Substitutions in a nanobody directed at a Knr4/Smi1-like protein

The surface covered by the nanobody combined a largely acidic helical stretch with neighbouring loops bearing glycines and hydrophobic side chains. It belonged to a Knr4/Smi1-like domain-containing protein from Lachnospiraceae. All structures and binding outcomes described here were computed, not measured.

Target sequence: MKEDIESKLSRFNKSTSEVLFHSEKYGDFDKYINEAISGEGFIGEDNYLLLWEKDEIEELNDAYETQEFLSDIILIGSDGGDMAYGINKNGDYIEVPFIGMDDSEVAVVAANFEELIMFVAKKD

Starting nanobody sequence: DVQLQASGGGSVQAGGSLRLSCVASQNVFSKGVSGWYRQVPGSQRERVALIYKSTTAYAGSVEGRFTISRDNAKNSIYLQMNNLKPEDSAVYYCRANYRSSYWGQGTQVTVSS

A model of the two together, with the target as the first chain:
């Protein structure tokens, strides 16, 4: 488990930013967002993961119109392509398409960062 | 006060290609989420392609055939449309979404069978 995770993260560059997230618009997501990792890179061999910087998150959710399409979710990144990653009001990680975004398309994929990394590593 | 000017539409036969361009009056494409939308009369406007930094996303119906790109030096985004089909016929609109939403005026694409 630990060796597997560190191997999968060998090409993932974690952010060193200390900027904190705060948003009145996104309710009580501050705690979840500030505990989440930001960074970018490949997970394992082929799967890209982009987790946005804290100071970009609110504006990107506005630009992707998250509140128009999704309930109680804030987006935090993507697979570098069609799929967005987010956090729900329970602090779980979710996956949803950017185009065709709708509550019915949301999948809960992880309860913590290590599980998210394992999920991303197994994607086709 | 940001103005977007779309161009590059036209008529082509099925299997052909077109390249759409959208020029902004200010540097808005480098800072937010931008993209191309299309609308057929009588239908709702749909998102076709989006770009943010190096991230691109496509509607399933165009994936593999269309490519969105950005040139920040020219304040422009593009949509390269290959292997066009009659169902791609629509008015195509560019959009920049940074602090506010800005739309181009549209450019007609018509694909004959």
């Amino acid at each position: 488990m630990k060796e597997d995770i560190e191997s999968k993260l060998s090409r993932f560059n974690k952010s060193t930013s200390e900027v904190l997230f705060h948003s009145e618009k996104y309710g009580d997501f501050d705690k979840y967002i500030n505990e989440a990792i930001s960074g970018e890179g490949f997970i394992g061999e082929d799967n890209y993961l982009l987790l946005w910087e804290k100071d970009e998150i609110e504006e990107l959710n506005d630009a992707y119109e998250t509140q128009e399409f999704l309930s109680d979710i804030i987006l935090i990144g993507s697979d570098g392509g069609d799929m967005a990653y987010g956090i729900n009001k329970n602090g779980d990680y979710i996956e949803v398409p950017f185009i065709g975004m709708d509550d019915s398309e949301v999948a809960v994929v992880a309860a913590n960062f290590e599980e998210l990394i394992m999920f991303v590593a197994k994607k086709d | 006060d940001v103005q977007l000017q779309a161009s590059g539409g036209g008529s082509v036969q099925a299997g052909g290609s077109l390249r759409l361009s959208c020029v902004a009056s200010q540097n808005v494409f480098s800072k937010g989420v931008s993209g191309w939308y299309r609308q057929v009369p009588g239908s709702q406007r749909e998102r076709v392609a989006l770009i943010y930094k190096s991230t691109t996303a496509y509607a399933g119906s165009v994936e593999g055939r269309f490519t969105i790109s950005r040139d920040n030096a020219k304040n422009s985004i593009y949509l390269q449309m290959n292997n066009l089909k009659p169902e791609d016929s629509a008015v195509y609109y560019c959009r920049a979404n940074y602090r506010s939403s800005y739309w181009g005026q549209g450019t007609q694409v018509t694909v004959s069978s």

Residues are numbered sequentially along each chain, not by an antibody scheme. In the starting model, binder Val33, Leu50, Tyr52 and Ala57 lay against a patch formed by target Leu60, Ala63, Tyr64, Phe98 and Ile99. Binder Arg47 and Arg95 formed salt bridges with target Glu65, as did binder Lys53 with target Glu56. Each variant was compared with the template, the best design up to that point.

Introduced into the starting template, Y52L was predicted to loosen binding greatly. In CDR2, Tyr52 had hydrogen-bonded to target Glu56 and rested against Leu60. Leucine is shorter and lacks the hydroxyl, which may explain why the variant could not be placed reliably on the target.

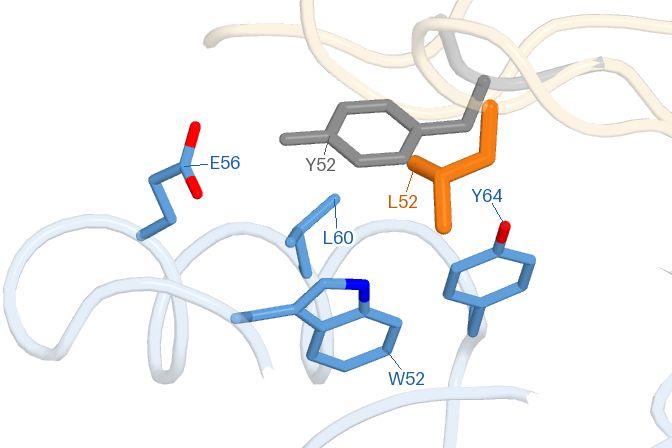
Y52L overlaid on the template pose, with the old side chain gray, the new one orange, and target Trp52, Glu56, Leu60 and Tyr64 blue. These views use one predicted model apiece and draw its polar contacts as dashes; the text counts only contacts that most of the models share.

With S54P present, the binder's hold was expected to stay about the same. This CDR2 serine only grazed target Gly80, and proline grazed Gly80 and Tyr48, while binder Ala57 gained contact with target Ile99. The loop apparently tolerated a more rigid residue, but the template was kept.

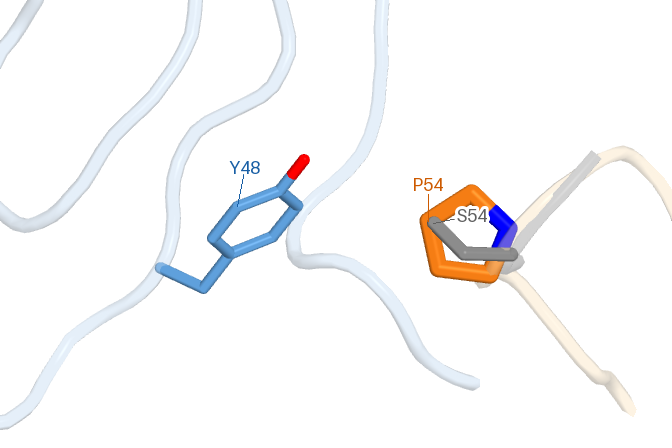
S54P beside target Tyr48.

Predicted binding strength for the Y98T variant was about level with the template, which remained unchanged. In CDR3, Tyr98 had leaned on target Glu59, whereas threonine scarcely reached it; binder Ala57 again picked up target Ile99. The aromatic contact seemed dispensable in this setting.

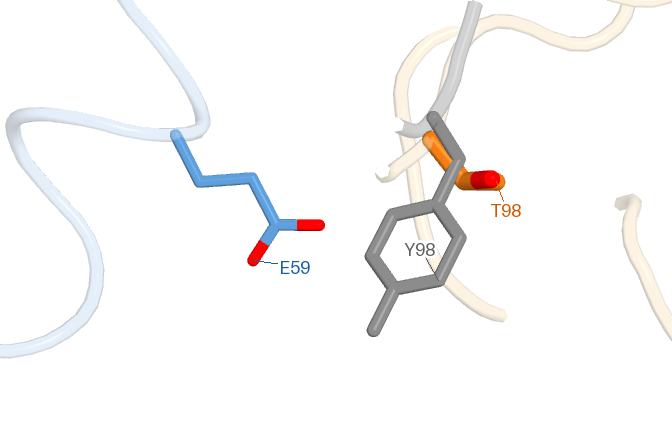
Y98T beside target Glu59.

Built into the template, A57F sharply weakened computed binding. The CDR2 alanine had set its methyl group against target Phe98, and no dependable pose emerged with phenylalanine. The space beside the target's ring was probably too small for a second one.

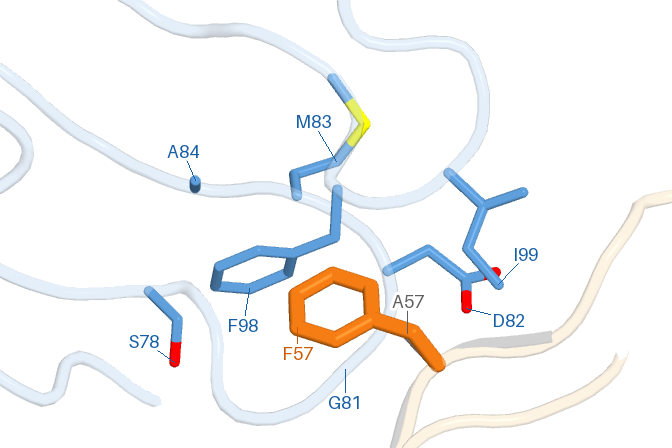
A57F overlaid on the template pose near target Gly81, Asp82, Phe98 and Ile99.

With Y52D+T55P present, the modelled hold loosened. Binder Tyr52 had engaged target Glu56 and Leu60, and Thr55 had lain against target Gly80, but the variant's placement was uncertain. Aspartate would bring negative charge near Glu56, and proline could distort CDR2; their effects were not separable.

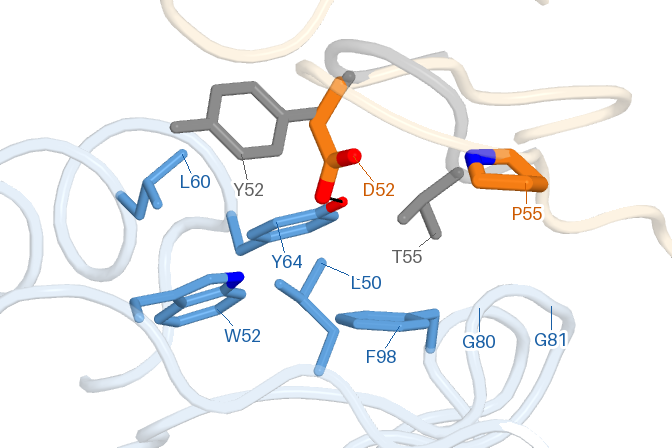
Y52D+T55P with target Trp52, Leu60, Tyr64 and Gly80.

Binding for the V33I+Y98T variant was predicted to be far weaker than for the template. In CDR1, Val33 had fitted against target Ala63 and Tyr64, and the variant found no well-defined pose. Because Y98T alone had been neutral, the likelier cause was isoleucine's extra carbon crowding the target helix.

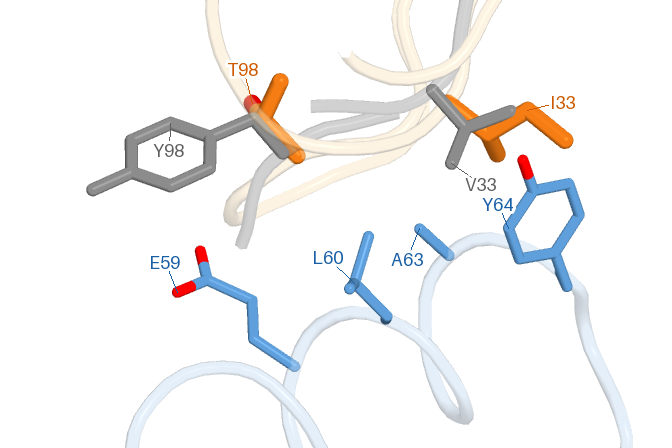
V33I+Y98T overlaid on the template pose near target Glu59, Leu60, Ala63 and Tyr64.

Added to the template, L50Y+Y58N greatly loosened predicted binding. In CDR2, Leu50 had contacted target Tyr64 and Ile99, while the backbone of Tyr58 hydrogen-bonded to target Asp82. No reliable complex was obtained. Asparagine could in principle keep a backbone bond, so suspicion fell more on the bulky tyrosine at position 50, although neither substitution was tested alone.

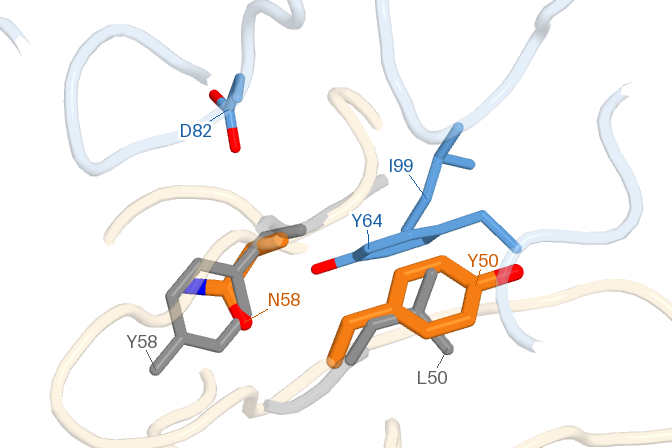
L50Y+Y58N overlaid on the template pose near target Tyr64, Asp82 and Ile99.

With L50R+Y98F present, the binder's hold was expected to slacken severely. The new contacts could not be assigned with confidence. Y98F is a conservative change at a position that had tolerated threonine, whereas L50R would put a long, charged side chain against target Tyr64 and Ile99, the more plausible source of the loss.

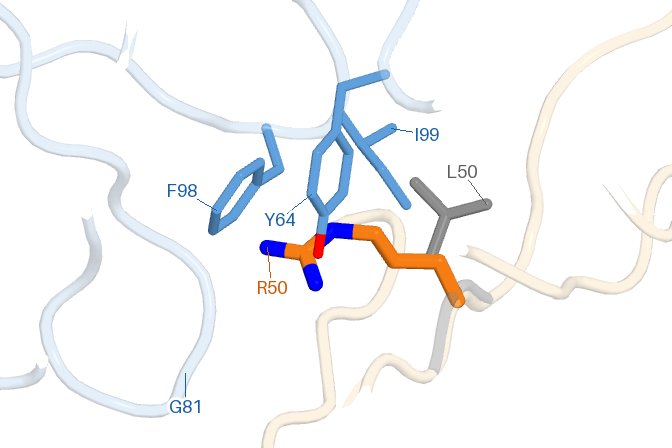
L50R overlaid on the template pose near target Tyr64, Gly81, Phe98 and Ile99.

Computed binding strength for the Y58I+Y98G variant was higher than for the template. Binder Ile58 kept the backbone hydrogen bond to target Asp82, which needs no particular side chain, and Gly98 made no consistent contact. Binder Ala57 gained target Ile99, but that had also happened in neutral variants, so the contacts did not explain the improvement. Both substitutions entered the template.

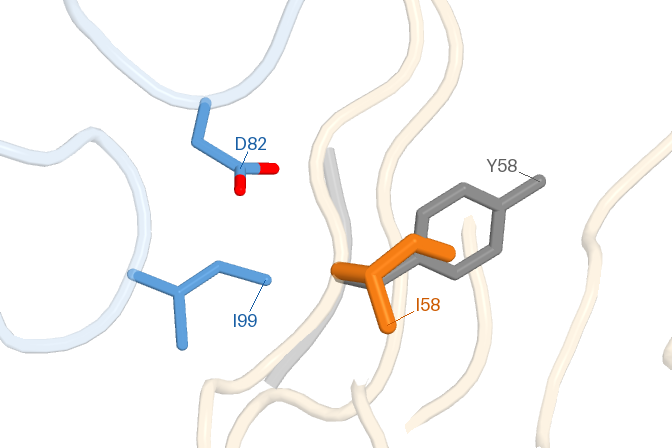
Y58I beside target Asp82 and Ile99.

Engineered into this new template, A57L+N97G was predicted to weaken binding greatly. Binder Ala57 had nestled against target Phe98 and Ile99, and Asn97 in CDR3 had hydrogen-bonded to the backbone of target Ala63. The variant lacked a trustworthy pose. Leucine may have overfilled the alanine's site, while glycine would remove the bonding side chain and make CDR3 more flexible.

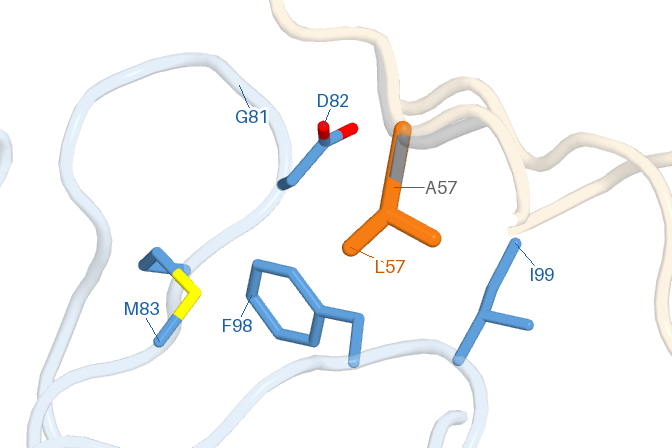
A57L overlaid on the template pose near target Gly81, Asp82, Phe98 and Ile99.

With Y52M+T55S present, the modelled hold became far looser, and no clear binding arrangement remained. Methionine offers neither the ring nor the hydroxyl with which binder Tyr52 had met target Leu60 and Glu56. Serine removed only a methyl group from binder Thr55, which had lain against target Gly80 and Gly81, and seemed the milder change.

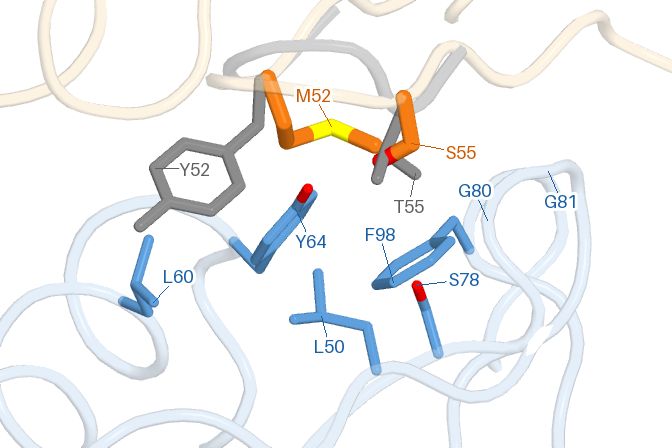
Y52M+T55S overlaid on the template pose near target Leu60, Tyr64, Gly80 and Gly81.

Predicted binding for the T55S variant was stronger than for the template. Binder Ser55 stayed against target Gly80 but no longer pressed on Gly81. The smaller residue may have fitted this glycine loop more easily, although no added contact accounted for the gain. The result implicated Y52M in the preceding loss, and T55S was carried forward.

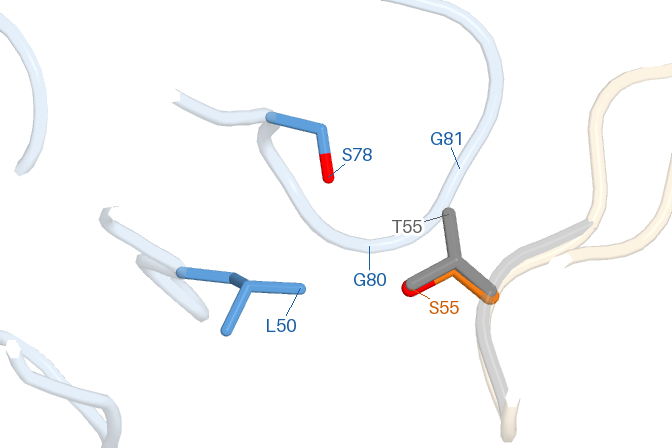
T55S with target Leu50, Ser78, Gly80 and Gly81.

Placed in the updated template, L50H+A57G sharply reduced computed binding. Binder Leu50 had rested on target Tyr64, and Ala57 on target Phe98 and Ile99; the variant could not be positioned with confidence. Histidine is more polar than leucine and glycine lacks alanine's methyl group, so either could have eroded the hydrophobic centre of the interface.

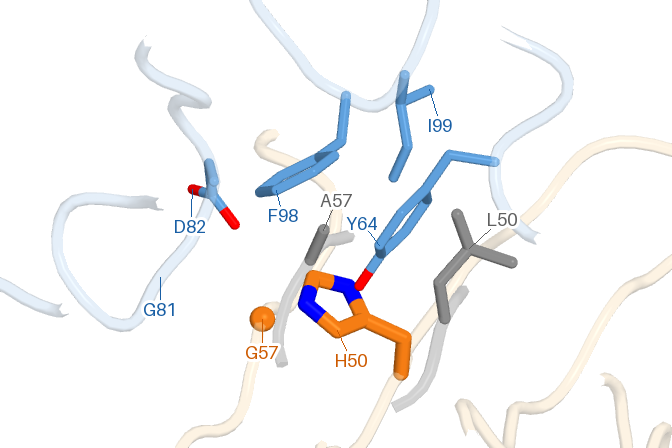
L50H+A57G with target Tyr64, Phe98 and Ile99.

With N97H+G98Y present, the binder's hold was expected to tighten greatly. Binder His97 gave up the asparagine's hydrogen bond to the backbone of target Ala63 but lay against both Asp62 and Ala63. Binder Arg95 now bonded to that backbone and pressed against target Glu65, and binder Arg99 gained a backbone hydrogen bond to target Glu59. The restored Tyr98 merely brushed Glu59, much as glycine had brushed Ala63. CDR3 thus appeared to settle more fully along the helix, though neither substitution could be credited alone. Both joined the template.

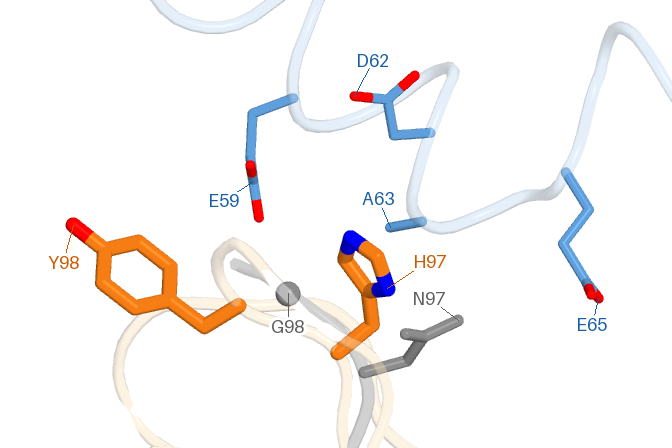
N97H+G98Y with target Glu59, Asp62, Ala63 and Glu65.

Modelled binding strength for the A57E+Y98V variant was far lower than for the template. Binder Glu57 retained contact with target Phe98 and Ile99 and also reached Tyr64, forming a hydrogen bond, while Val98 grazed target Glu59 as tyrosine had. Binder Arg47 gained target Phe69, but the main-chain hydrogen bond between binder Thr56 and target Gly80 was lost. Burying a larger, charged residue and displacing CDR2 probably cost more than the added contacts returned.

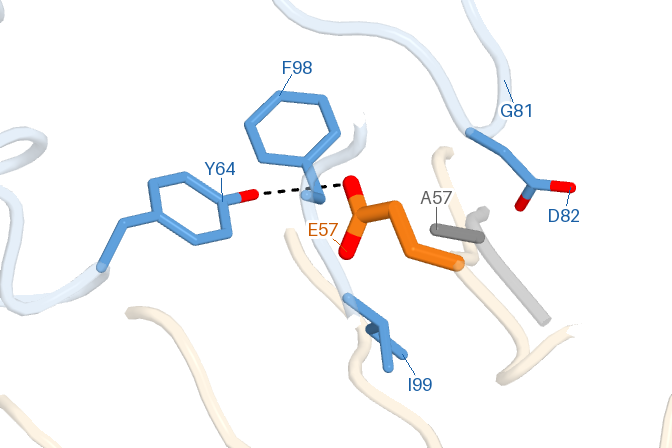
A57E with target Tyr64, Gly81, Asp82, Phe98 and Ile99.

Introduced into the template, L50V+Y52F was predicted to loosen binding greatly, leaving no reliable pose. Valine might fall short of target Tyr64, which binder Leu50 had reached, and phenylalanine would keep the ring of Tyr52 but forfeit its hydrogen bond to target Glu56. Either small truncation, or both, could have been responsible.

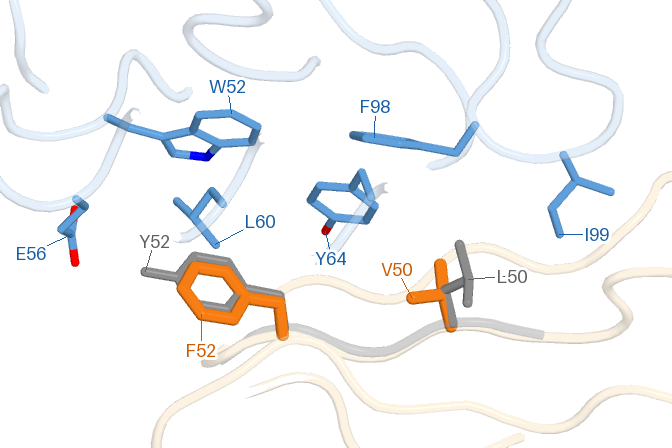
L50V+Y52F overlaid on the template pose near target Glu56, Leu60, Tyr64 and Ile99.

The best design overall carried T55S+Y58I+N97H, with position 98 returned to its original tyrosine. It was predicted to bind far more strongly than the starting nanobody, and its interface was modelled with confidence.

Final nanobody sequence: DVQLQASGGGSVQAGGSLRLSCVASQNVFSKGVSGWYRQVPGSQRERVALIYKSSTAIAGSVEGRFTISRDNAKNSIYLQMNNLKPEDSAVYYCRAHYRSSYWGQGTQVTVSS

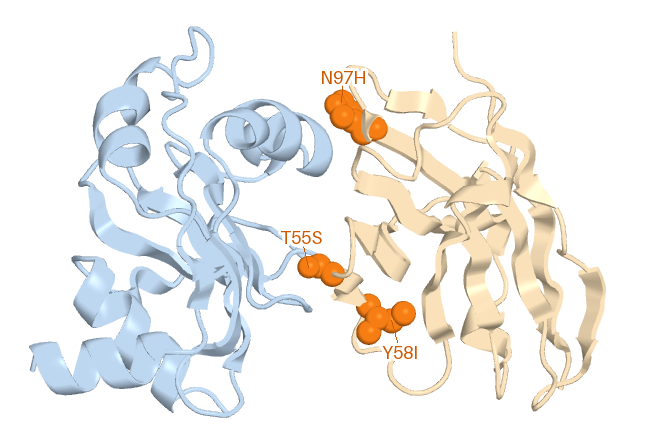
The final complex, with the target pale blue, the binder pale orange and the side chains that differ from the start as orange spheres.

Taken together, the predictions favored a closely fitted hydrophobic centre: binder Val33 and Leu50 against target Tyr64, a small alanine at position 57 against target Phe98 and Ile99, and Tyr52 supplying a ring for target Leu60 and a hydroxyl for Glu56. Every variant that altered one of these four positions lost predicted binding, although most carried a second substitution. Added bulk, charge and truncation there therefore all appeared best avoided. Binder Arg47, Lys53 and Arg95 complemented the target's glutamates, but were never varied.

The predicted gains lay around that centre. The models favored a small serine at binder position 55 beside target Gly80, with backbone hydrogen bonds from binder Thr56 and Ile58 to target Gly80 and Asp82. They also favored a CDR3 bearing His97 against target Asp62 and Ala63, although Ile58 and His97 were each introduced only as part of a pair. Binder positions 54 and 98 appeared permissive and contributed little direct contact.